# Designing an antibody Fv against sporulation protein YqfC

Target, YqfC from a Syntrophomonadaceae bacterium: MPRNPGDKIEKLMGDMLDLPKDLVLELPRLIIIGNKELYLQNHKGIIDYSHELIRINLVRGYLEVQGESLQIRTIIPDEITIAGKISGVKFIE

Starting Fv, with its heavy chain (HC) and light chain (LC) each numbered sequentially: VH: QVQLQESGPGLVKPSETLSLTCSVSGGSINSHVWTWIRQPPGKGLEWVGYIISGSYTNYNPSLKSRITISVAPSKNHFSLELTSMTAADTAVYYCARGPDDSPFSLAYWGQGTLVTVSS VL: DIVMTQSPVSLPVTPGEPASISCNSSQSLLGFDDDDQLDWYLQKPGQSPKLMIYLASNRAFGVPDRFSGSGSGTDFTLKISRVEAEDVGVYYCMQEIDLLLTFGPGTRVDIK

Co-folded model of the target and the binder:
């Protein structure tokens, strides 16, 4: 598992070699580790926050994270990290 | 580094609206959790509310009907409006922010500004 | 709603001796991965509050190692191993488990 955002980005870019780099840098980038941790880059802010539901705005639509004991671990420019027991993740447009 | 500074009127008449601004340097208002706290003279700390990433707000239930917290991203400010002020609202008002790895733990504080409600 | 209490209300201290402050919550503050959502603040006379301990036991940046936090669930303790004159002020605990921030009533630490 990557230990910081920089390591995760390099891994994702390697896996997406067949896409134009400028398109890749603009997309929301989502990494889920098991059902416990979620990393989201290129978000547009938080819409809703509770221990059962977190909604995060995207350039198009929003991301919905459902679960139990959900907590925002970090929130920095362009990246949000969520921990908890994740039961569902949906892209809503 | 991250610096926060409150500004606004020191005196507010009863029933009027308090408007305070927190100026932020060394960080972006569109990230993090930005919090208002107040302290009546000689008393303890009371959370007023916060705004997350410039969009999601949560307020102290005892004050909720009177609070609006918002951001002005172009000025890198966030603001507190508290309506229908009474003597009970006389307090030092602080703005604060948490560190990246514990967003609700208030690591950075402004110097505080005293607001007195008096006729 | 979560109620926070602290004891003692006032704690006279002698420099060089240990000190201990208690904080209790009406509900468990234990979060995901057993992180207790409890912070400690010190407000020195005439100053803004300063974060001392976060998530029950982590010292904040620049806080001397004579300060430590312990406890879990509903019962928490802040300890000062050797009190110094600069440690006087009011200590507040704060919970964040229910996404509302609730401070305890404070413990005043003063030199005897």
């Amino acid at each position: 598992m990557p230990r910081n955002p920089g390591d995760k980005i390099e891994k994702l870019m390697g896996d997406m070699l067949d896409l134009p780099k400028d398109l890749v840098l603009e997309l929301p980038r989502l990494i889920i580790i098991g059902n416990k941790e979620l990393y989201l880059q290129n978000h547009k802010g938080i819409i809703d926050y509770s221990h059962e539901l977190i909604r995060i705005n995207l350039v198009r639509g929003y991301l919905e994270v459902q679960g139990e004991s959900l907590q925002i671990r970090t929130i920095i420019p362009d990246e949000i990290t969520i921990a908890g027991k994740i039961s569902g993740v949906k892209f809503i447009e | 580094q991250v610096q926060l500074q409150e500004s606004g009127p020191g005196l507010v008449k009863p029933s009027e609206t308090l408007s305070l601004t927190c100026s932020v340097s060394g960080g972006s208002i569109n990230s993090h959790v930005w919090t208002w706290i107040r302290q009546p003279p000689g008393k303890g700390l009371e959370w007023v509310g916060y705004i997350i990433s410039g969009s999601y707000t949560n307020y102290n239930p005892s004050l909720k009907s009177r609070i609006t917290i918002s951001v002005a991203p172009s000025k890198n400010h966030f603001s507190l409006e508290l309506t229908s002020m009474t003597a009970a609202d006389t307090a030092v008002y602080y703005c604060a922010r948490g560190p990246d790895d514990s967003p609700f733990s208030l690591a950075y504080w402004g110097q505080g500004t005293l607001v007195t409600v008096s006729s | 709603d979560i109620v926070m209490t602290q004891s003692p209300v006032s704690l006279p201290v002698t420099p060089g001796e240990p000190a201990s402050i208690s904080c209790n919550s009406s509900q468990s503050l234990l979060g995901f991965d057993d992180d207790d959502q409890l912070d400690w603040y010190l407000q020195k006379p005439g100053q803004s509050p300063k974060l001392m301990i976060y998530l029950a036991s982590n010292r904040a940046f620049g806080v001397p190692d004579r300060f430590s936090g312990s406890g879990s669930g509903t019962d928490f303790t802040l300890k000062i191993s050797r009190v110094e004159a600069e440690d006087v002020g009011v200590y507040y605990c704060m919970q964040e488990i229910d996404l509302l921030l609730t401070f305890g009533p404070g413990t005043r630490v003063d030199i005897k």

All structures and binding outcomes here are computed predictions, not measurements.

## 1. LC G31F, D98E and L99V

Problem: LC Gly31 grazes target Gln71, LC Asp98 grazes target His51, and LC Leu99 rests on target Tyr49, Ser50 and His51. What do G31F, D98E and L99V do together?

Solution: Predicted binding is reduced. LC Phe31 spreads over target Ser69, Gln71, Arg73, Ala83 and Gly84, while the other edited positions keep their partners. The salt bridge to target Arg73 shifts from LC Asp33 to Asp34, suggesting a disturbed loop, but no single edit can be blamed.

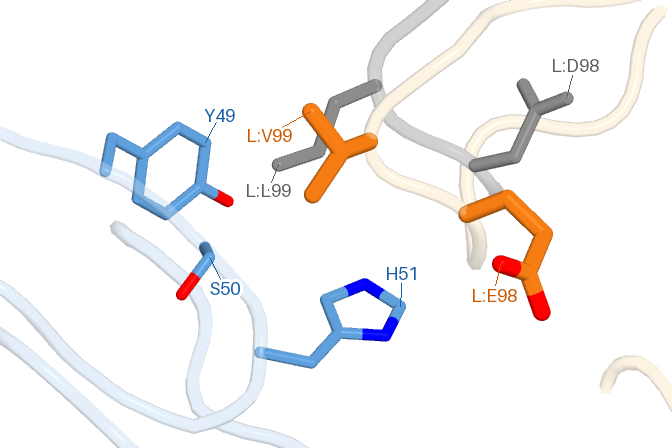
LC L99V and D98E beside target Tyr49, Ser50 and His51, with old side chains gray, new ones orange and target residues blue. In every panel, a dashed line is a polar contact in that particular model; the text follows the consensus of the predictions, so the two can differ.

## 2. LC G31A

Problem: Does G31A, adding a methyl group where LC Gly31 brushes target Gln71, matter?

Solution: Predicted binding is essentially unchanged. The alanine also only brushes Gln71, apparently adding little. The starting design remains the current lead.

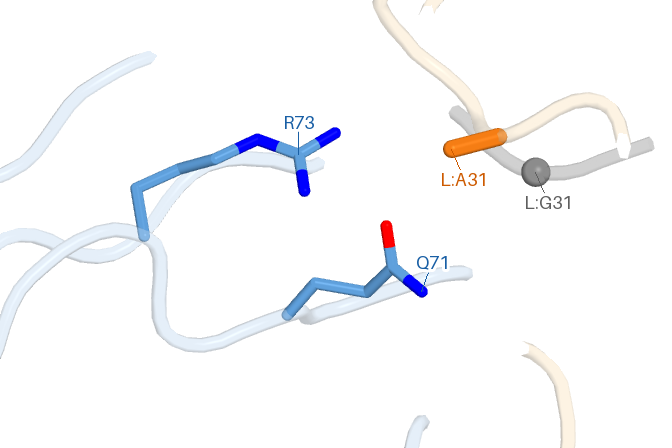
LC G31A near target Gln71 and Arg73.

## 3. HC I52W

Problem: HC Ile52, in CDR-H2, lies against target Ile46 and Tyr49. How does I52W fare?

Solution: The mutant comes out far behind in the prediction and cannot be placed reliably on the target. Tryptophan is probably too bulky for this hydrophobic spot.

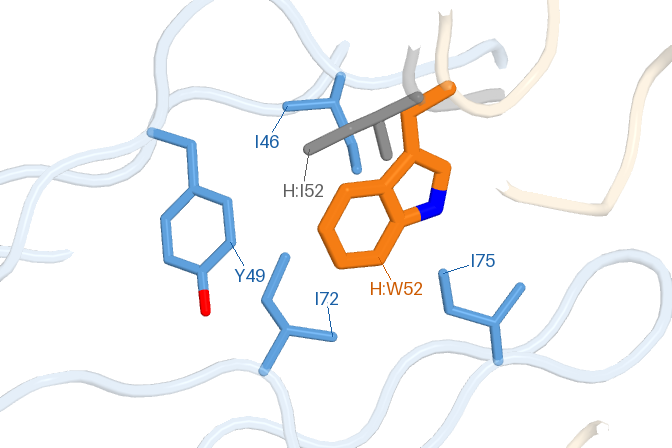
HC I52W with target Ile46, Tyr49, Ile72 and Ile75.

## 4. HC H32V

Problem: HC His32, in CDR-H1, hydrogen-bonds to the backbone of target Ile75 and touches Ile76. What follows from H32V?

Solution: This is a poorer predicted binder. Valine touches target Ile75 and Pro77, but the hydrogen bond goes, and neighbouring HC Ser31 leaves Pro77. A short, branched side chain may fill this site less well than a ring.

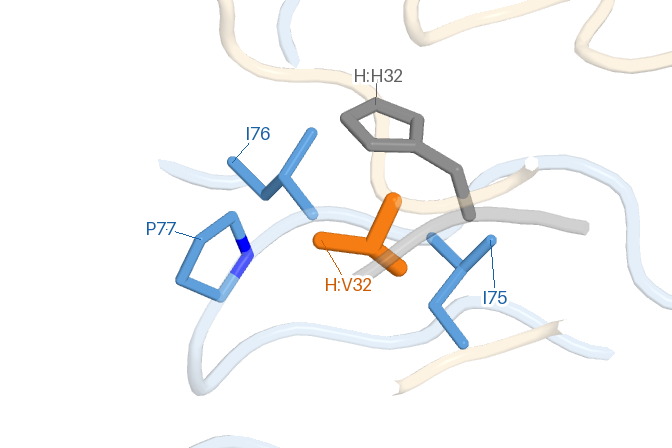
HC H32V beside target Ile75, Ile76 and Pro77.

## 5. HC S31R

Problem: HC Ser31 sits against target Pro77. What is the effect of S31R?

Solution: It is predicted to diminish binding sharply, leaving no dependable model of the complex. A long, charged side chain may not fit where serine did.

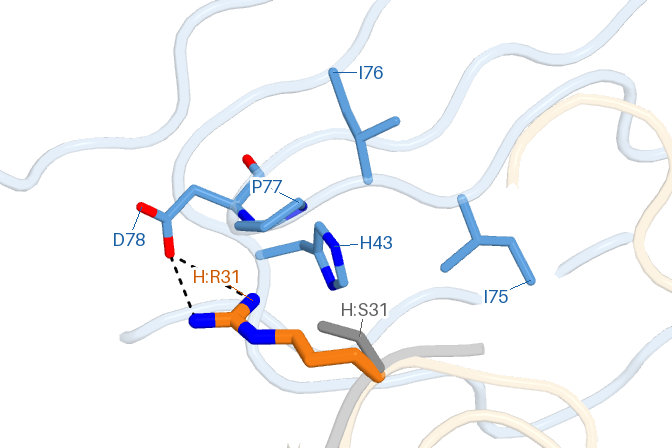
HC S31R near target His43, Pro77 and Asp78.

## 6. LC Q37N

Problem: LC Gln37, in CDR-L1, only skims target Gln71. What happens when Q37N shortens it?

Solution: Predicted binding is improved. Asparagine hydrogen-bonds to target Gln71 and Arg73, so the shorter side chain seems to position its amide better. This mutant becomes the current lead.

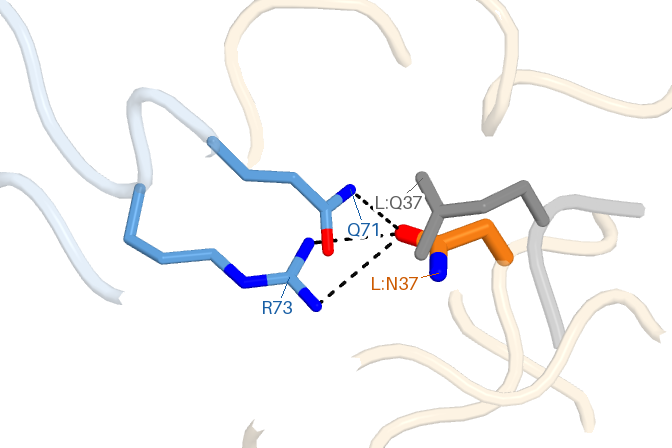
LC Q37N with target Gln71 and Arg73.

## 7. HC Y56T and P103E, LC N37S

Problem: HC Tyr56 covers target Ile46, Asp48 and Tyr49, bonding to the Tyr49 backbone. HC Pro103 lies along target Arg73, Thr74 and Ile75, and LC Asn37 bonds to target Gln71 and Arg73. How do Y56T, P103E and N37S fare together?

Solution: Predicted binding is greatly reduced, and no trustworthy arrangement emerges. Removing an aromatic ring, a rigid proline and an amide at once leaves the cause unresolved.

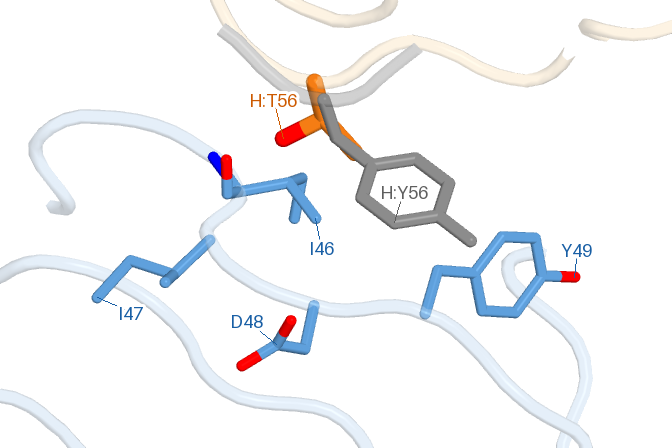
HC Y56T, laid onto the earlier design's pose, beside target Ile46 to Tyr49.

## 8. HC D100F

Problem: HC Asp100, in CDR-H3, touches target Ile76. What comes of D100F, which swaps a charge for a hydrophobic ring?

Solution: The edit is expected to reduce affinity. The new residue still touches Ile76 and adds a backbone hydrogen bond with target Ile75, so the contacts do not explain the loss.

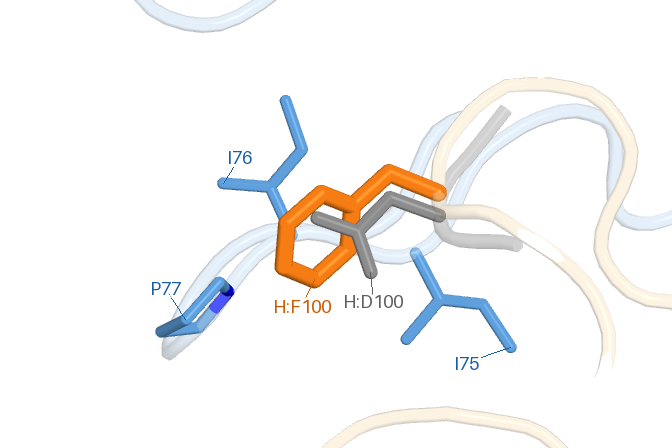
HC D100F near target Ile75, Ile76 and Pro77.

## 9. LC F32Y

Problem: LC Phe32 leans on target Lys36, Gly84 and Lys85. What does the added hydroxyl of F32Y do?

Solution: Predicted binding holds about steady. Tyrosine keeps the same partners, suggesting that the ring does the work. The edit is not kept at this step.

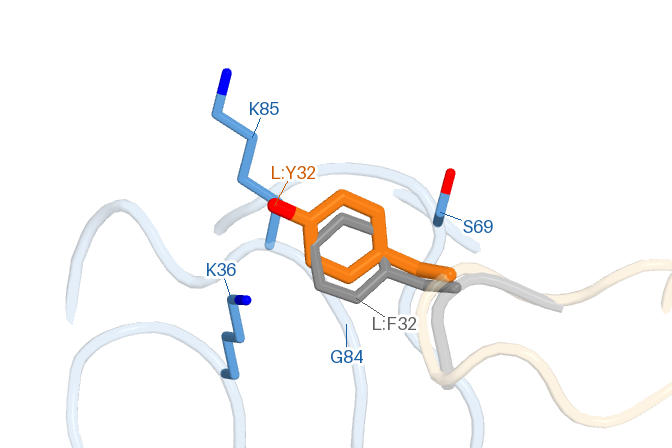
LC F32Y with target Lys36, Ser69, Gly84 and Lys85.

## 10. HC Y56H

Problem: HC Tyr56 spans target Ile46, Asp48 and Tyr49 and bonds to the Tyr49 backbone. How does Y56H compare?

Solution: The mutant comes out roughly level in the prediction. Histidine retains Asp48 and Tyr49 but loses Ile46 and the hydrogen bond, so a smaller ring appears sufficient. The current lead stands.

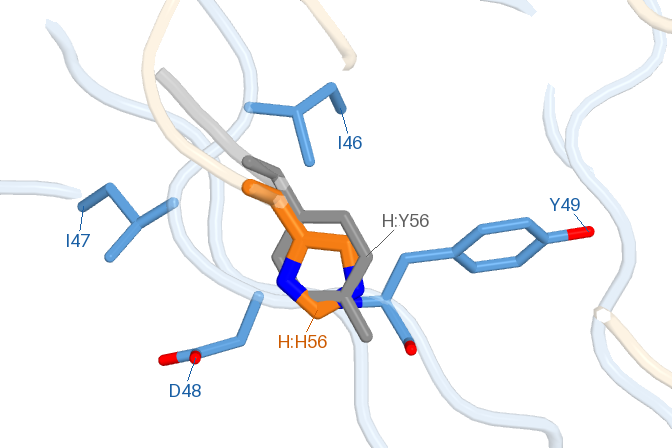
HC Y56H beside target Ile46 to Tyr49.

## 11. HC H32Y

Problem: In the current lead, HC His32 makes only glancing contact with target Ile75. What does H32Y change?

Solution: It is predicted to boost binding. Tyrosine settles against target Ile76 and Pro77, and its broad ring probably covers this nonpolar patch better than histidine or valine. The edit is carried forward.

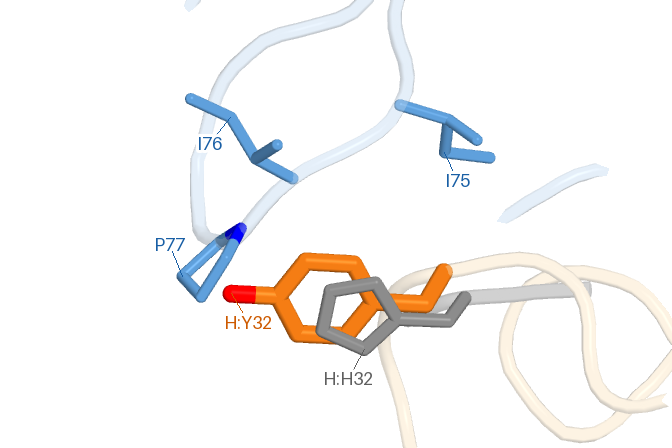
HC H32Y with target Ile75, Ile76 and Pro77.

## 12. LC L99H

Problem: LC Leu99, in CDR-L3, nestles against target Tyr49, Ser50 and His51. How does L99H perform?

Solution: The mutant comes out behind in the prediction. Histidine keeps those contacts and hydrogen-bonds to target Tyr49, His51 and the Leu70 backbone, while LC Phe32 loses target Ser69. The new bonds may not repay the cost of shielding a polar ring from water.

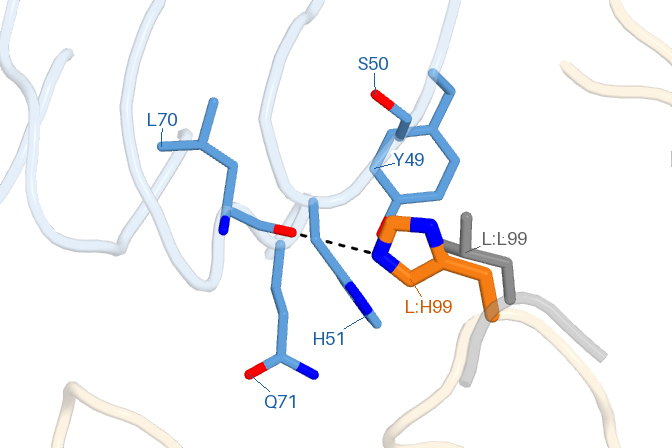
LC L99H among target Tyr49, Ser50, His51 and Leu70.

## 13. HC P103Y, LC F32L and I97N

Problem: HC Pro103 lines target Arg73 to Ile75, LC Phe32 meets target Lys36, Ser69, Gly84 and Lys85, and the LC Ile97 backbone bonds to target His51. What do P103Y, F32L and I97N yield together?

Solution: They yield a much poorer predicted binder whose placement is uncertain. Crowding at HC 103 or losing the ring at LC 32 could contribute, but the effects cannot be separated.

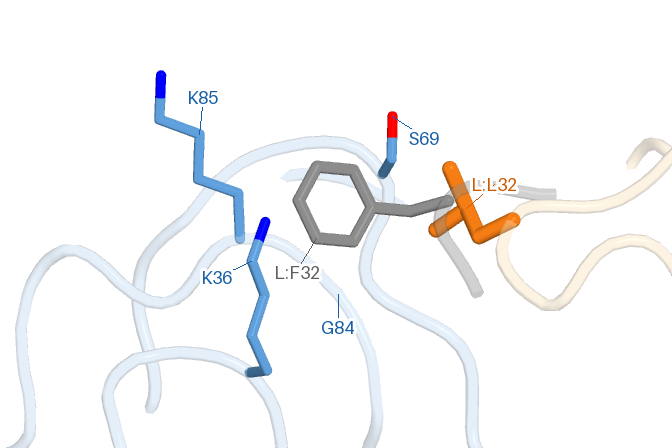
LC F32L near target Lys36, Ser69, Gly84 and Lys85.

## 14. LC D35E

Problem: LC Asp35 lies just within reach of target Arg73. What does lengthening it with D35E do?

Solution: Predicted binding is reduced. Glutamate forms no salt bridge and remains at the fringe of Arg73, so the contacts offer no clear reason.

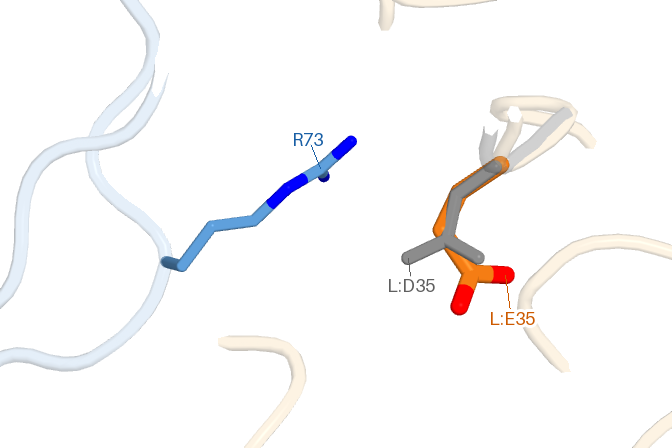
LC D35E beside target Arg73.

## 15. HC P103I and F104V, LC D98Y

Problem: HC Pro103 contacts target Arg73 to Ile75, HC Phe104 meets target Tyr49, and LC Asp98 brushes target His51. What results from P103I, F104V and D98Y?

Solution: The combination is expected to reduce affinity severely, and no convincing complex is modelled. Every mutant replacing HC Pro103 has fared this way, hinting that it shapes CDR-H3, though other edits always came along.

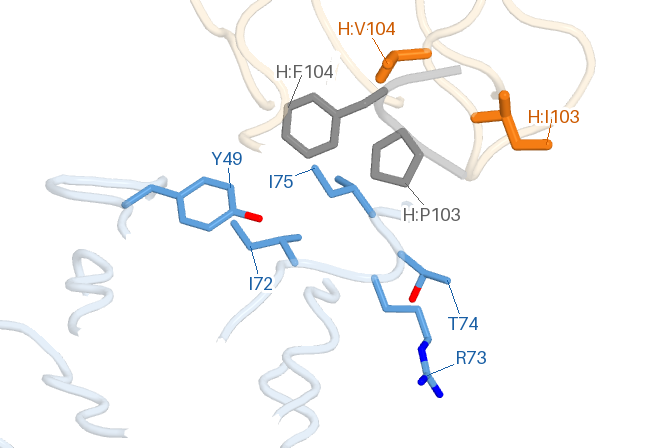
HC P103I and F104V with target Tyr49 and Ile72 to Ile75.

## 16. HC S55G and Y56H, LC F32Y

Problem: HC Ser55 bonds to the backbone of target Ile46, and HC Tyr56 covers target Ile46, Asp48 and Tyr49. LC Phe32 touches target Lys36, Ser69, Gly84 and Lys85. How do S55G, Y56H and F32Y combine?

Solution: The mutant comes out ahead in the prediction and becomes the current lead. HC Ser53, Gly55 and His56 form backbone-to-backbone hydrogen bonds with target Ile46, HC Pro103 gains target Ile72, and LC Tyr32 keeps the old ring's partners.

Glycine's flexibility may let CDR-H2 fit the target backbone more closely. Y56H and F32Y were each neutral in an earlier lead, but S55G is never tested alone, so the credit stays shared.

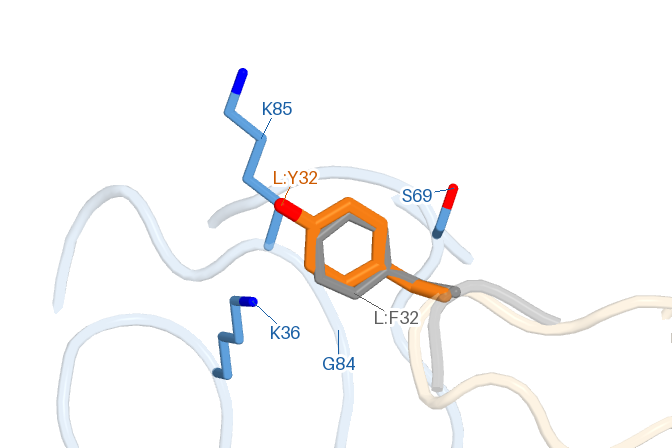
LC F32Y against target Lys36, Ser69, Gly84 and Lys85.

## 17. HC G55Y

Problem: HC Gly55 pairs backbone to backbone with target Ile46. What happens with G55Y?

Solution: It is predicted to diminish binding. Tyrosine touches target Ile46 and Ile47 and hydrogen-bonds to Asn57. However, HC 55 and His56 lose their backbone bonds to target Ile46, as does HC Tyr32 to target Ile75. The bulk probably disrupts the loop's close approach.

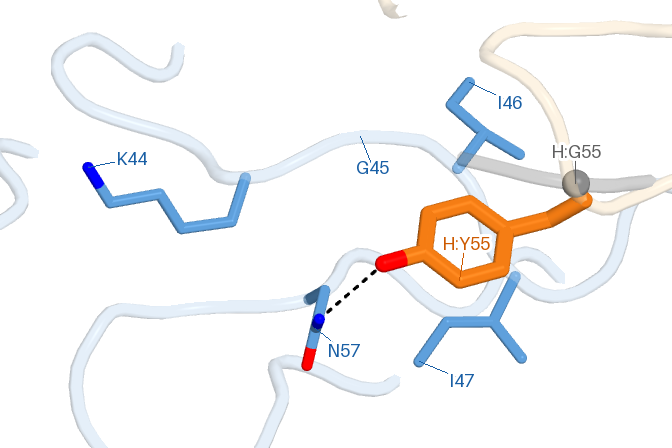
HC G55Y near target Ile46, Ile47 and Asn57.

## 18. LC L99H

Problem: LC Leu99 still rests on target Tyr49, Ser50 and His51. How does L99H fare in the updated current lead?

Solution: It is again a poorer predicted binder, despite hydrogen bonds to target Tyr49 and His51. The repeat suggests that leucine's shape and nonpolar surface suit this site better.

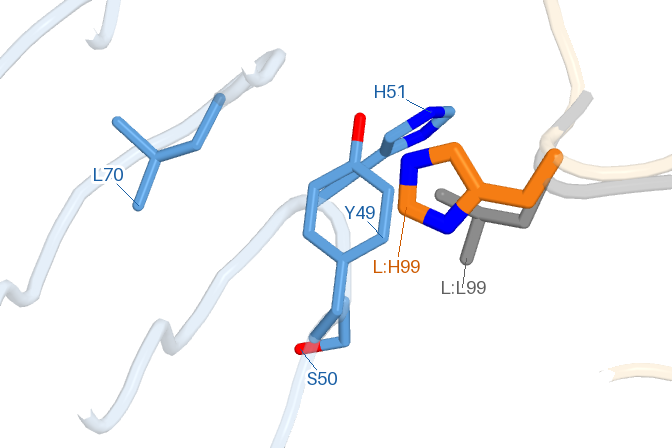
LC L99H with target Tyr49, Ser50, His51 and Leu70.

## The final design

The best design is mutant 16, carrying HC H32Y, S55G and Y56H with LC F32Y and Q37N. It is a far better predicted binder than the start, with a confidently modelled interface.

Final sequence: VH: QVQLQESGPGLVKPSETLSLTCSVSGGSINSYVWTWIRQPPGKGLEWVGYIISGGHTNYNPSLKSRITISVAPSKNHFSLELTSMTAADTAVYYCARGPDDSPFSLAYWGQGTLVTVSS VL: DIVMTQSPVSLPVTPGEPASISCNSSQSLLGYDDDDNLDWYLQKPGQSPKLMIYLASNRAFGVPDRFSGSGSGTDFTLKISRVEAEDVGVYYCMQEIDLLLTFGPGTRVDIK

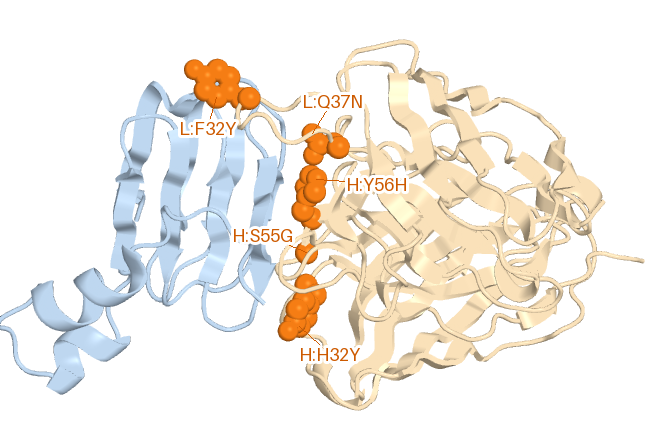
The final complex, with the target pale blue, the binder pale orange and side chains that differ from the start as orange spheres.

## What YqfC wants from a binder

Along target Ile46 to His51, the predictions favor a close backbone fit from CDR-H2, with glycine at HC 55, histidine or tyrosine at HC 56 and isoleucine at HC 52. HC Phe104 and LC Leu99 supply nonpolar contact around target Tyr49.

Along target Gln71 to Pro77, they favor a short amide at LC 37 and tyrosine at HC 32, with HC Ser31, Asp100 and Pro103 retained and LC Asp33 pairing with target Arg73. Beside target Lys36, Gly84 and Lys85, either phenylalanine or tyrosine serves at LC 32.

They disfavor bulky replacements at HC 31, 52, 55 and 100, valine at HC 32, glutamate at LC 35 and histidine at LC 99. Replacing HC Pro103 looks risky, though it is never tested alone. Extra contacts or hydrogen bonds do not by themselves improve predicted binding.